A nanobody against bacterial S-adenosylmethionine decarboxylase

The target, S-adenosylmethionine decarboxylase: MKNLAPDIFRKRLLVEGYFTIPVDEQTLIHFFQHFTTQLSMRTYGAPIVHTTSGEGKAANQGYDAFVPLIDSGIYIAVWSQQQFLSAIIYTCKDFSEAEALSVIQTYFGITETASTLF

The starting nanobody: QVQLQESGGGLVQPGGSLRLSCAASGGTFDDALLSWVRQAPGEGREWVSSINTIIDMTFYADSVKGRFTIARDNVKNTLYLLMDSLKSDDTAVYYCAKLSPSSGGRATRHWGQGTQVTVSS

Co-folded model of the target and the binder:
């Protein structure tokens, strides 16, 4: 991918995997509080969690969740029936990828994560 | 390599209580997600409860909320499941599990051998 703005720092981590604990609105709110504290990220506002109906498809039911950060944001999509989540950590500051993976693995009980910087 | 051993199972009447223990050797319970998972005869494994040891947050399956309590003792390196108001549907082999995070993409999961809980009159 061409870097159109090499003087603007951007770090974007995609992390996904199959979770093994129940995930609902409260789980995601508590996760955002824990994750941002552990990674020393400052939030700008309260998390927003939206229950998705899946437009009549049970396989698409779940949550869309976002927390605004002073330095950008974190988005999580949850597919409840499949017990799958996909998260994007988008920041204009550096953070530990290893710590982010560790926190996500432990919190959601994910044995195998797939991740990439983009 | 960590080894997990459950104990405290047994035969109990409906409405009774039990405390299960899971002891670790060759490792600790630090920096892990600890879980209890049960398997009834002829059924798949069912997640029961978890505790995140970094932040001491607990999670429960709907079927056990208000009846079961997960706890740990950091000094004794032991995980507990306090089971109250037991029902016949709670009859199962109960397994302790530890998920240890890694800096790579694959966490390590360790299982105990299981302890039998039987709820019958």
């Amino acid at each position: 991918m061409k870097n159109l703005a090499p003087d603007i720092f951007r770090k974007r981590l995609l992390v996904e995997g199959y979770f093994t604990i129940p995930v609902d609105e409260q789980t995601l709110i508590h996760f955002f509080q824990h994750f941002t504290t552990q990674l020393s990220m400052r939030t700008y506002g309260a998390p927003i969690v939206h229950t998705t109906s899946g437009e009549g498809k049970a396989a698409n039911q779940g949550y869309d969740a976002f927390v605004p950060l002073i330095d950008s944001g974190i988005y999580i999509a949850v597919w409840s029936q499949q017990q799958f989540l996909s998260a994007i950590i988008y920041t204009c500051k550096d953070f530990s990828e290893a710590e982010a993976l560790s926190v996500i693995q432990t919190y959601f009980g994910i044995t195998e994560t797939a991740s990439t910087l983009f | 390599q960590v080894q997990l051993q459950e104990s405290g199972g047994g035969l109990v009447q409906p409405g009774g209580s039990l405390r299960l223990s899971c002891a670790a050797s060759g490792g600790t319970f630090d920096d892990a997600l600890l879980s209890w998972v049960r398997q009834a005869p002829g059924e798949g494994r069912e997640w029961v409860s978890s505790i995140n040891t970094i932040i001491d947050m607990t999670f429960y399956a709907d079927s056990v909320k208000g009846r079961f309590t997960i706890a740990r003792d950091n000094v004794k390196n032991t995980l507990y499941l306090l089971m109250d108001s037991l029902k016949s549907d709670d009859t199962a082999v109960y397994y302790c599990a530890k998920l240890s995070p890694s800096s790579g993409g694959r966490a390590t999961r360790h299982w105990g051998q299981g302890t039998q809980v039987t709820v019958s009159s």

The site spans two target helices, one bearing His30 and His34 and the other Gln105, Thr106 and Tyr107, together with loops at Ile21 to Pro22 and Gly109 to Thr113. The binder's CDR2 faces the histidines, while CDR3 follows the second helix and the loop beyond it.

All structures and binding outcomes here come from computational prediction, not measurement. Each chain is numbered sequentially, without an antibody numbering scheme. Every round mutates the parent, the best binder so far, which is replaced only when a variant outperforms it.

Round 1. I55F and M57R alter CDR2, where Ile55 lies against target His34 and Tyr107, and Met57 against target His30. The pair is predicted to strengthen binding and is carried forward. Both new residues keep those partners, although binder Leu33 loses contact with target Thr106. A phenyl ring may fit the aromatic neighbours better, but either mutation could be responsible.

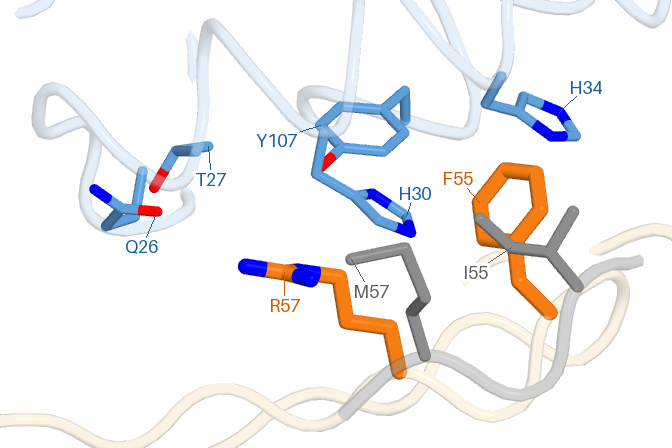
I55F and M57R near target His30, His34 and Tyr107, with old side chains gray, new ones orange and target residues blue. Each close-up shows one of several predicted models, with close polar atoms joined by dashes; the text counts only contacts that most of the models share.

Round 2. P101Y replaces a CDR3 proline resting on target Ser102 and Thr106. The modelled interaction gets weaker. Tyr101 contacts target Gln105 and Ile110 and hydrogen-bonds to their backbones, but other contacts rearrange, and binder Gly105 loses its main-chain pairing with target Thr113. Accommodating the ring probably displaces the loop.

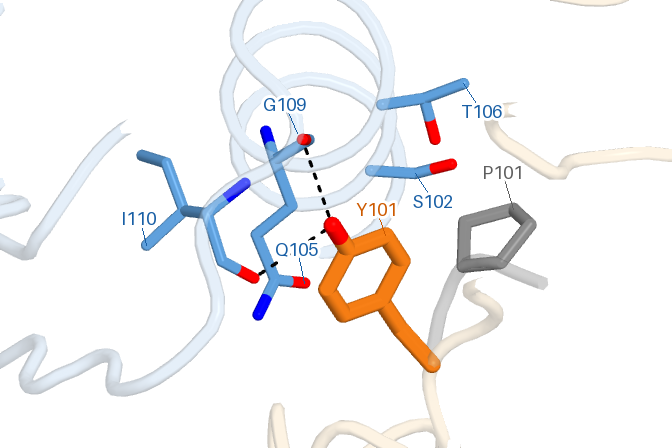
P101Y among target Ser102, Gln105, Thr106 and Ile110.

Round 3. L99N changes a CDR3 leucine that covers target Gly109 and Thr111. The predicted effect is strongly negative, and no reliable binding mode emerges. The short, polar asparagine plausibly gives up the leucine's packing without reaching a hydrogen-bond partner in return.

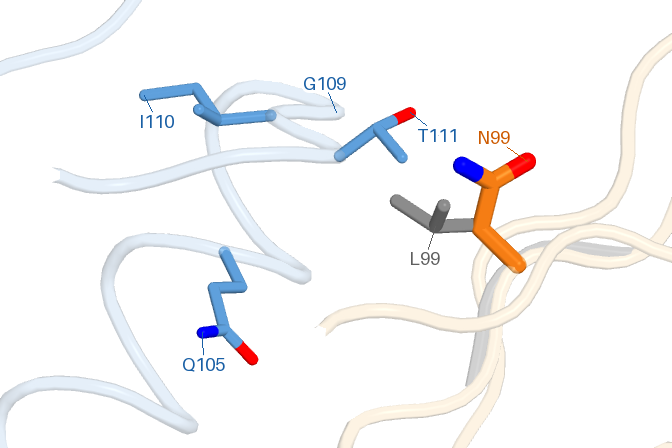
L99N, overlaid on the parent's pose, near target Gly109 and Thr111.

Round 4. G105L adds a side chain to a CDR3 glycine whose backbone hydrogen-bonds to target Thr113. The variant outperforms the parent in silico and replaces it. Leu105 preserves that bonding and also touches target Leu101, Thr113, Ala114 and Ser115. The gain likely comes from burying nonpolar surface beside an existing backbone anchor.

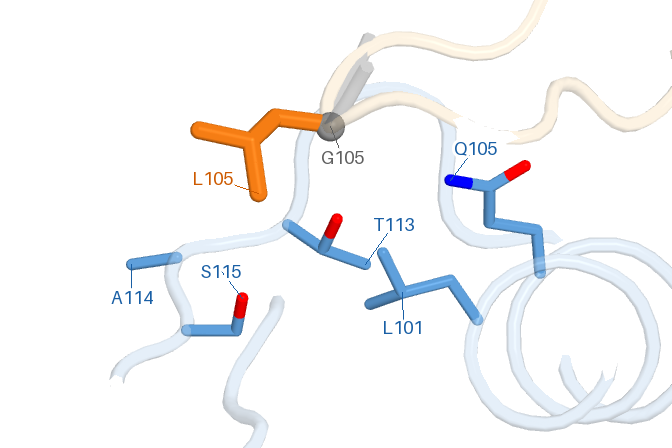
G105L beside target Leu101, Thr113, Ala114 and Ser115.

Round 5. S103F enlarges a CDR3 serine in contact with target Ala98. The mutation is predicted to be neutral and is not kept. Phe103 reaches target Ser102 as well as Ala98, but this extra contact may be too exposed to contribute much.

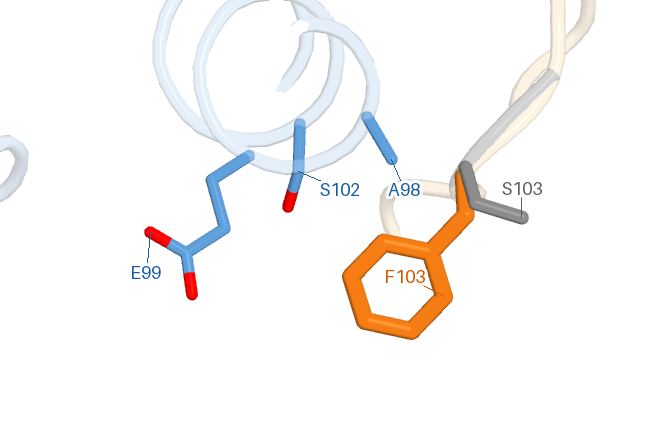
S103F near target Ala98, Glu99 and Ser102.

Round 6. L99Q and R109V change two CDR3 residues: Leu99 sits against target Gly109 and Thr111, and Arg109 hydrogen-bonds to that threonine. The modelled interaction gets stronger, and both mutations enter the parent. Gln99 hydrogen-bonds to the backbone of target Gln105 and Ile110, and Val109 rests on target Thr111, while binder Pro101 and Ser102 give up some contacts. Glutamine, one methylene longer than asparagine, may reach groups the shorter amide cannot, though its contribution is not separated from the valine's.

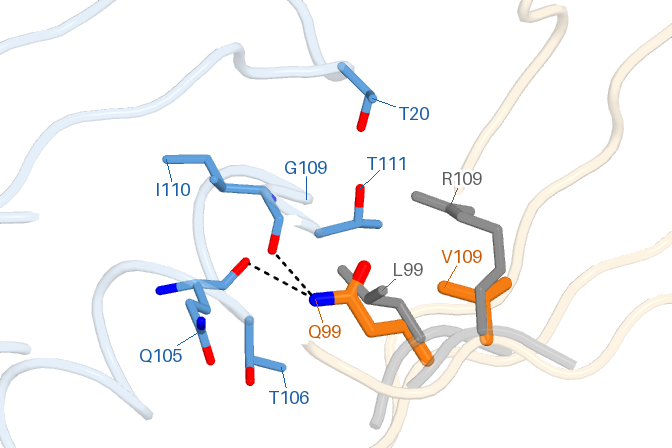
L99Q and R109V with target Gln105, Gly109, Ile110 and Thr111.

Round 7. P101Y replaces a proline that now only grazes target Ser102 and Thr106, and L105G removes the side chain lying on target Leu101. Together they are predicted to weaken binding greatly. No dependable complex is modelled, consistent with the earlier preferences for proline and leucine at these positions.

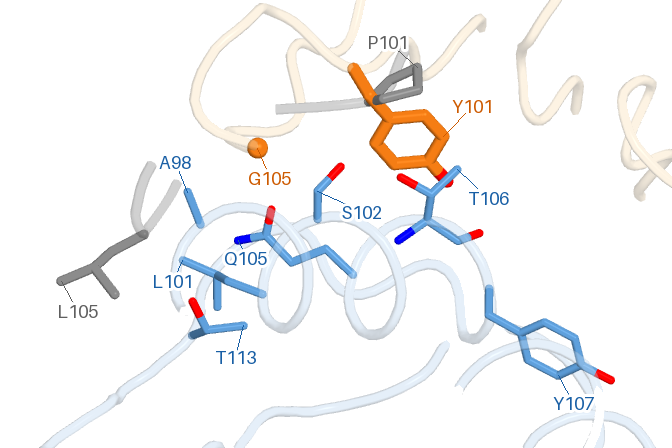
P101Y and L105G, overlaid on the parent's pose, near target Leu101, Ser102 and Thr106.

Round 8. Q99L removes the amide bonded to the backbone of target Gln105 and Ile110, while P101Y replaces the proline beside target Ser102 and Thr106. The variant underperforms badly in silico, with no settled placement. Leucine at 99 is compatible with earlier parents, so the tyrosine is a likely contributor, perhaps compounded by lost hydrogen bonds.

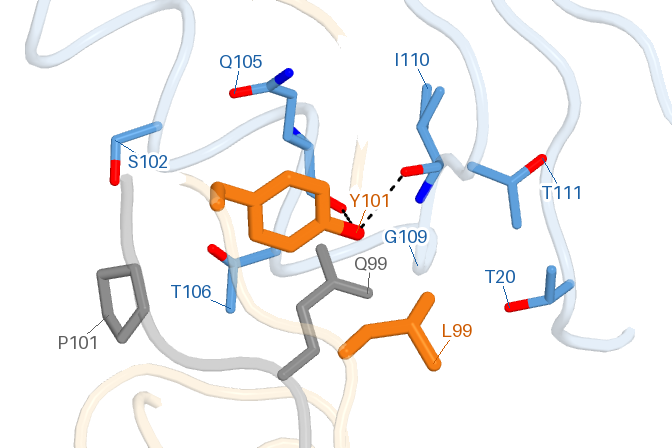
Q99L and P101Y with target Ser102, Gln105, Thr106 and Ile110.

Round 9. Q99L and V109D replace the glutamine bonded to the target backbone and the valine on target Thr111. The combination is predicted to be highly deleterious, and its contacts cannot be assigned. Besides the loss of the amide, placing a carboxylate at a packing position may carry a desolvation cost.

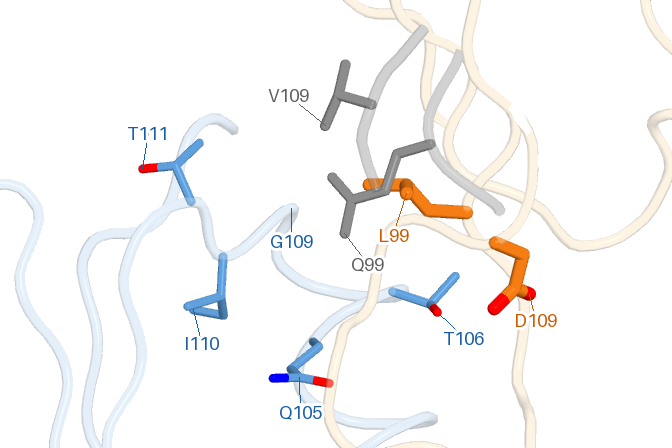
Q99L and V109D near target Gln105, Ile110 and Thr111.

Round 10. R106Q changes the CDR3 arginine that forms a salt bridge with target Glu112, and V109Y changes the valine on target Thr111. The modelled interaction gets much weaker, leaving the pose uncertain. Glutamine cannot supply the charge, and tyrosine may be too bulky, but the two effects are not separated.

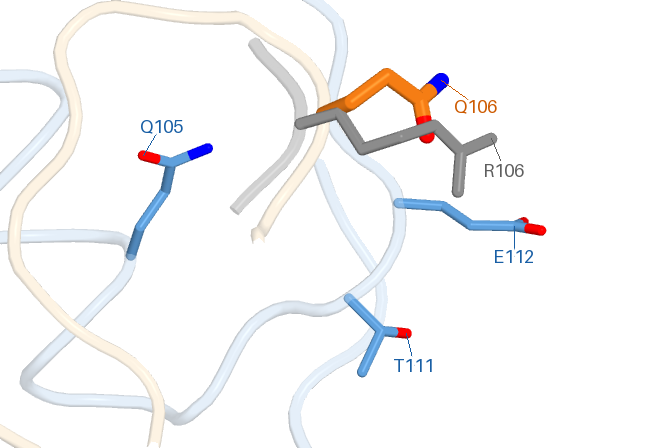
R106Q beside target Gln105, Thr111 and Glu112.

Round 11. S103I and R106S replace the binder's partners for target Ala98 and Glu112, respectively. The predicted effect is sharply negative, and no credible complex results. Since position 103 tolerates phenylalanine, loss of the salt bridge is the likelier cause, although isoleucine is not tested alone.

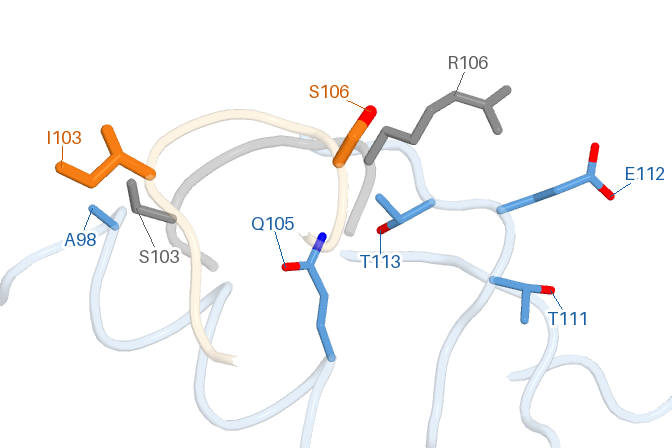
S103I and R106S with target Ala98, Thr111 and Glu112.

Round 12. I54P alters a CDR2 isoleucine touching target Thr106, and Q99I replaces the glutamine bonded to target Gln105 and Ile110. The pair is predicted to weaken binding. Ile99 lies against target Gly109 and Thr111, much as leucine does, while Pro54 makes no lasting contact and binder Asn52 loses its hydrogen bond to the backbone of target Thr106. Losses in either loop could account for the decline.

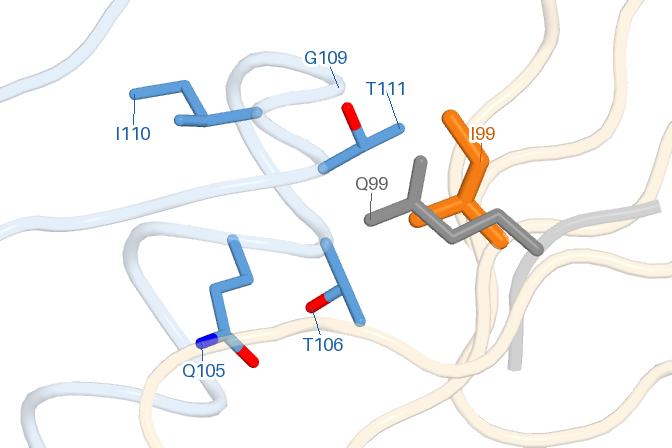
Q99I among target Gln105, Gly109, Ile110 and Thr111.

Round 13. F55Y and F59P change two CDR2 rings, Phe55 against target His34 and Tyr107, and Phe59 against target Ile21 and Pro22. The variant greatly underperforms in silico and has no trustworthy pose. Proline removes an aromatic surface and may distort the backbone, while the added hydroxyl at 55 could carry its own cost.

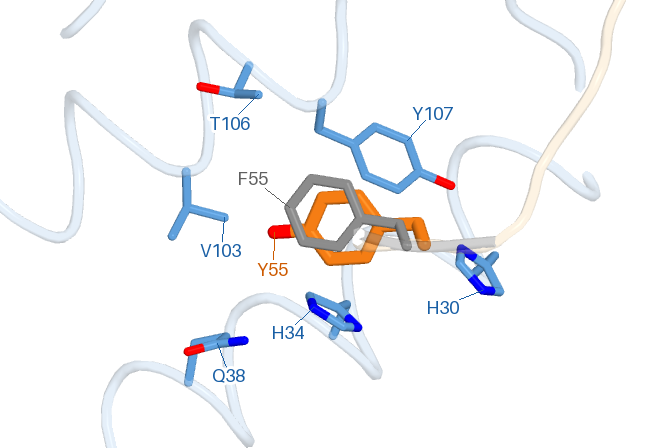
F55Y, overlaid on the parent's pose, near target His30, His34 and Tyr107.

Round 14. S103E and L105D put acids in place of the serine on target Ala98 and the leucine that contacts target Leu101, Gln105 and Thr113. They are predicted to be strongly deleterious. Glu103 has no stable partner, and Asp105 merely brushes target Gln61, outside the site, suggesting a shifted binder. The nonpolar patch at target Ala98 and Leu101 probably accommodates charge poorly.

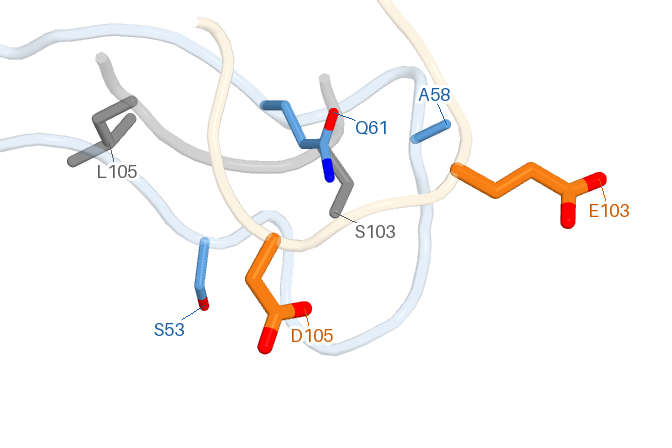
S103E and L105D, with the parent overlaid on the variant's pose, near target Ser53, Ala58 and Gln61.

Round 15. F55M replaces the ring against target His34 and Tyr107, and S102F changes a CDR3 serine whose backbone bonds to target Ser102. The modelled interaction gets far weaker. Both positions keep their contacts, and Phe102 adds one with target Gln105, although binder Asn52 loses its bond to target Thr106. These changes do not readily explain so large a drop.

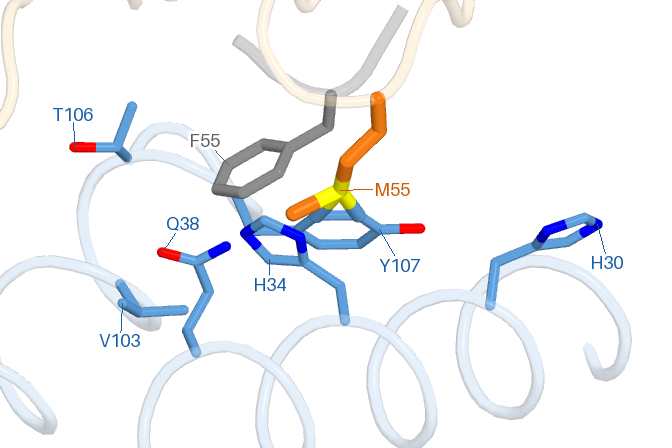
F55M beside target His30, His34 and Tyr107.

Round 16. P101Y is made alone in the current parent, where the proline lightly touches target Ser102 and Thr106. It is predicted to weaken binding severely, and no clear pose remains. Proline probably matters through its compactness or its hold on loop shape. This mutation alone could account for rounds 7 and 8.

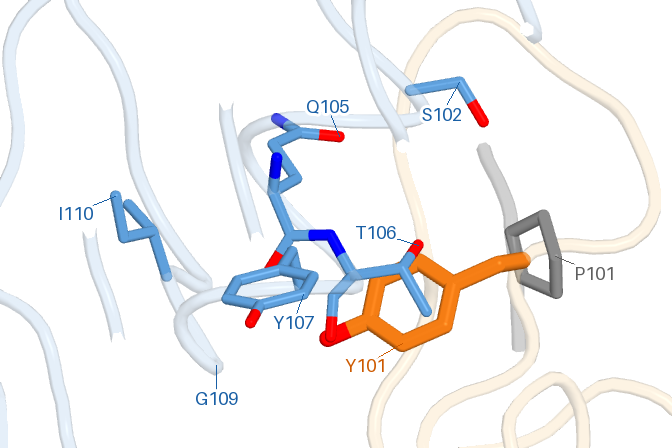
P101Y, overlaid on the parent's pose, near target Ser102, Gln105 and Thr106.

Round 17. N52L and Q99K replace two amides that bond to the target backbone, Asn52 of CDR2 at Thr106 and Gln99 at Gln105 and Ile110. The predicted effect is heavily negative, with the binding mode unresolved. Leucine's side chain cannot hydrogen-bond, and lysine's donates but cannot accept, so either may leave backbone groups unsatisfied.

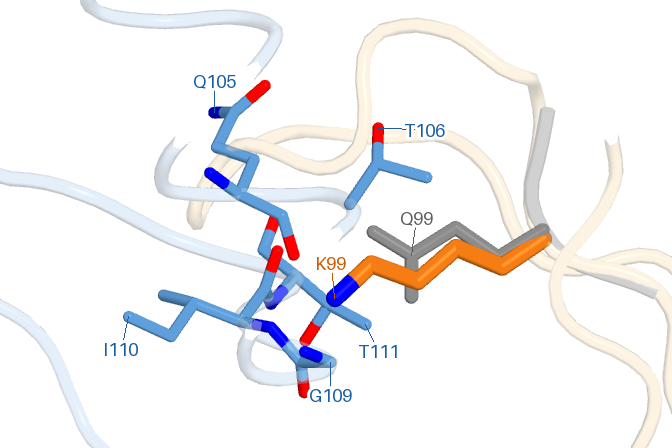
Q99K, overlaid on the parent's pose, near target Gln105 and Ile110.

Round 18. L33I changes a CDR1 leucine that skims target Thr106 and Gly109, and L105G removes the side chain on target Leu101. The variant underperforms by a wide margin in silico and cannot be placed reliably. Round 4 points to the loss of Leu105, though branching at 33 may also matter.

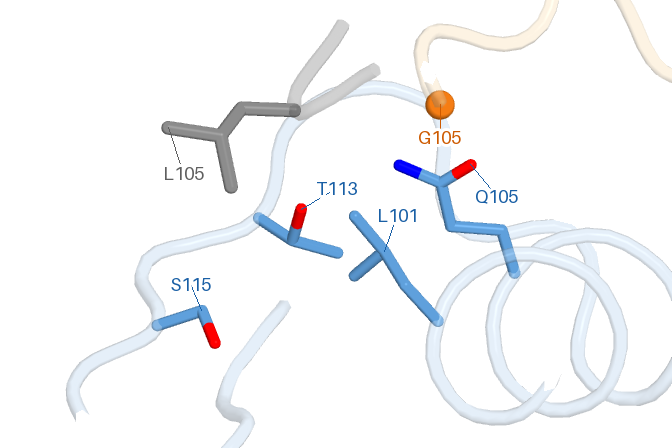
L105G, overlaid on the parent's pose, near target Leu101, Gln105 and Thr113.

Round 19. S102G and L105G substitute glycine for the serine bonded to target Ser102 and the leucine against target Leu101. The pair is predicted to be very deleterious. Gly105 retains backbone bonds to target Gln105 and Thr113 but loses the packing, and Gly102 only grazes target Gln105. Reduced burial and a more flexible loop are both plausible causes.

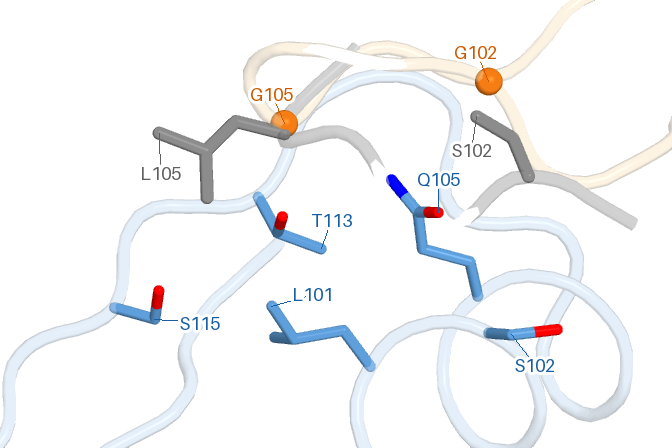
S102G and L105G with target Leu101, Ser102, Gln105 and Thr113.

The best design is the parent from round 6, carrying I55F, M57R, L99Q, G105L and R109V: QVQLQESGGGLVQPGGSLRLSCAASGGTFDDALLSWVRQAPGEGREWVSSINTIFDRTFYADSVKGRFTIARDNVKNTLYLLMDSLKSDDTAVYYCAKQSPSSGLRATVHWGQGTQVTVSS

It is predicted to bind far better than the starting nanobody, with moderate confidence in the modelled interface.

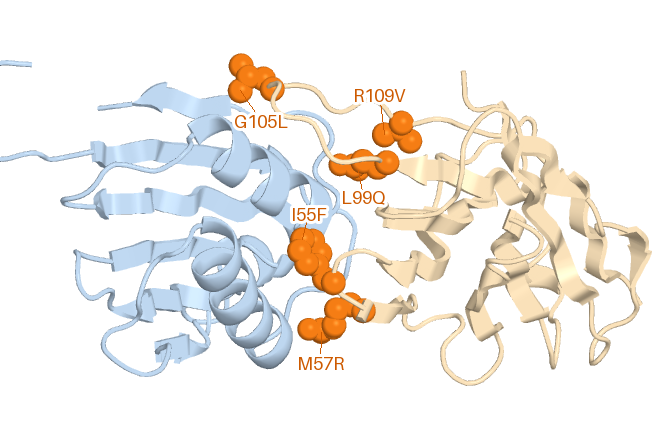
The final complex, with the target pale blue, the binder pale orange and side chains that differ from the start shown as orange spheres.

Against this target, the predictions favor a CDR3 whose main chain, at positions 105 and 107, pairs with target Thr113 and Thr111. Around that anchor they favor leucine at 105 to cover target Leu101, the only gain traced to a single mutation, and arginine at 106 opposite target Glu112. Glutamine at 99, long enough to reach the target backbone, is favored together with a compact nonpolar valine at 109. Proline is preferred to tyrosine at 101, whereas 103 accepts serine or phenylalanine.

In CDR2, the favored arrangement sets Phe55 against target His34 and Tyr107, Arg57 against target His30, and Asn52 and Ile54 at target Thr106. Binder Phe59 and framework Trp47 cover target Ile21 and Pro22. These preferences rest on modelled contacts and paired mutations, so each is less certain individually.

The predictions argue most directly against tyrosine at 101 and asparagine at 99. Paired mutations also caution against glycine at 105, acids at 105 or 109, removing the charge at 106, and proline at 54 or 59. Added contacts appear useful only when the existing backbone pairing survives, and even then they do not guarantee a predicted gain.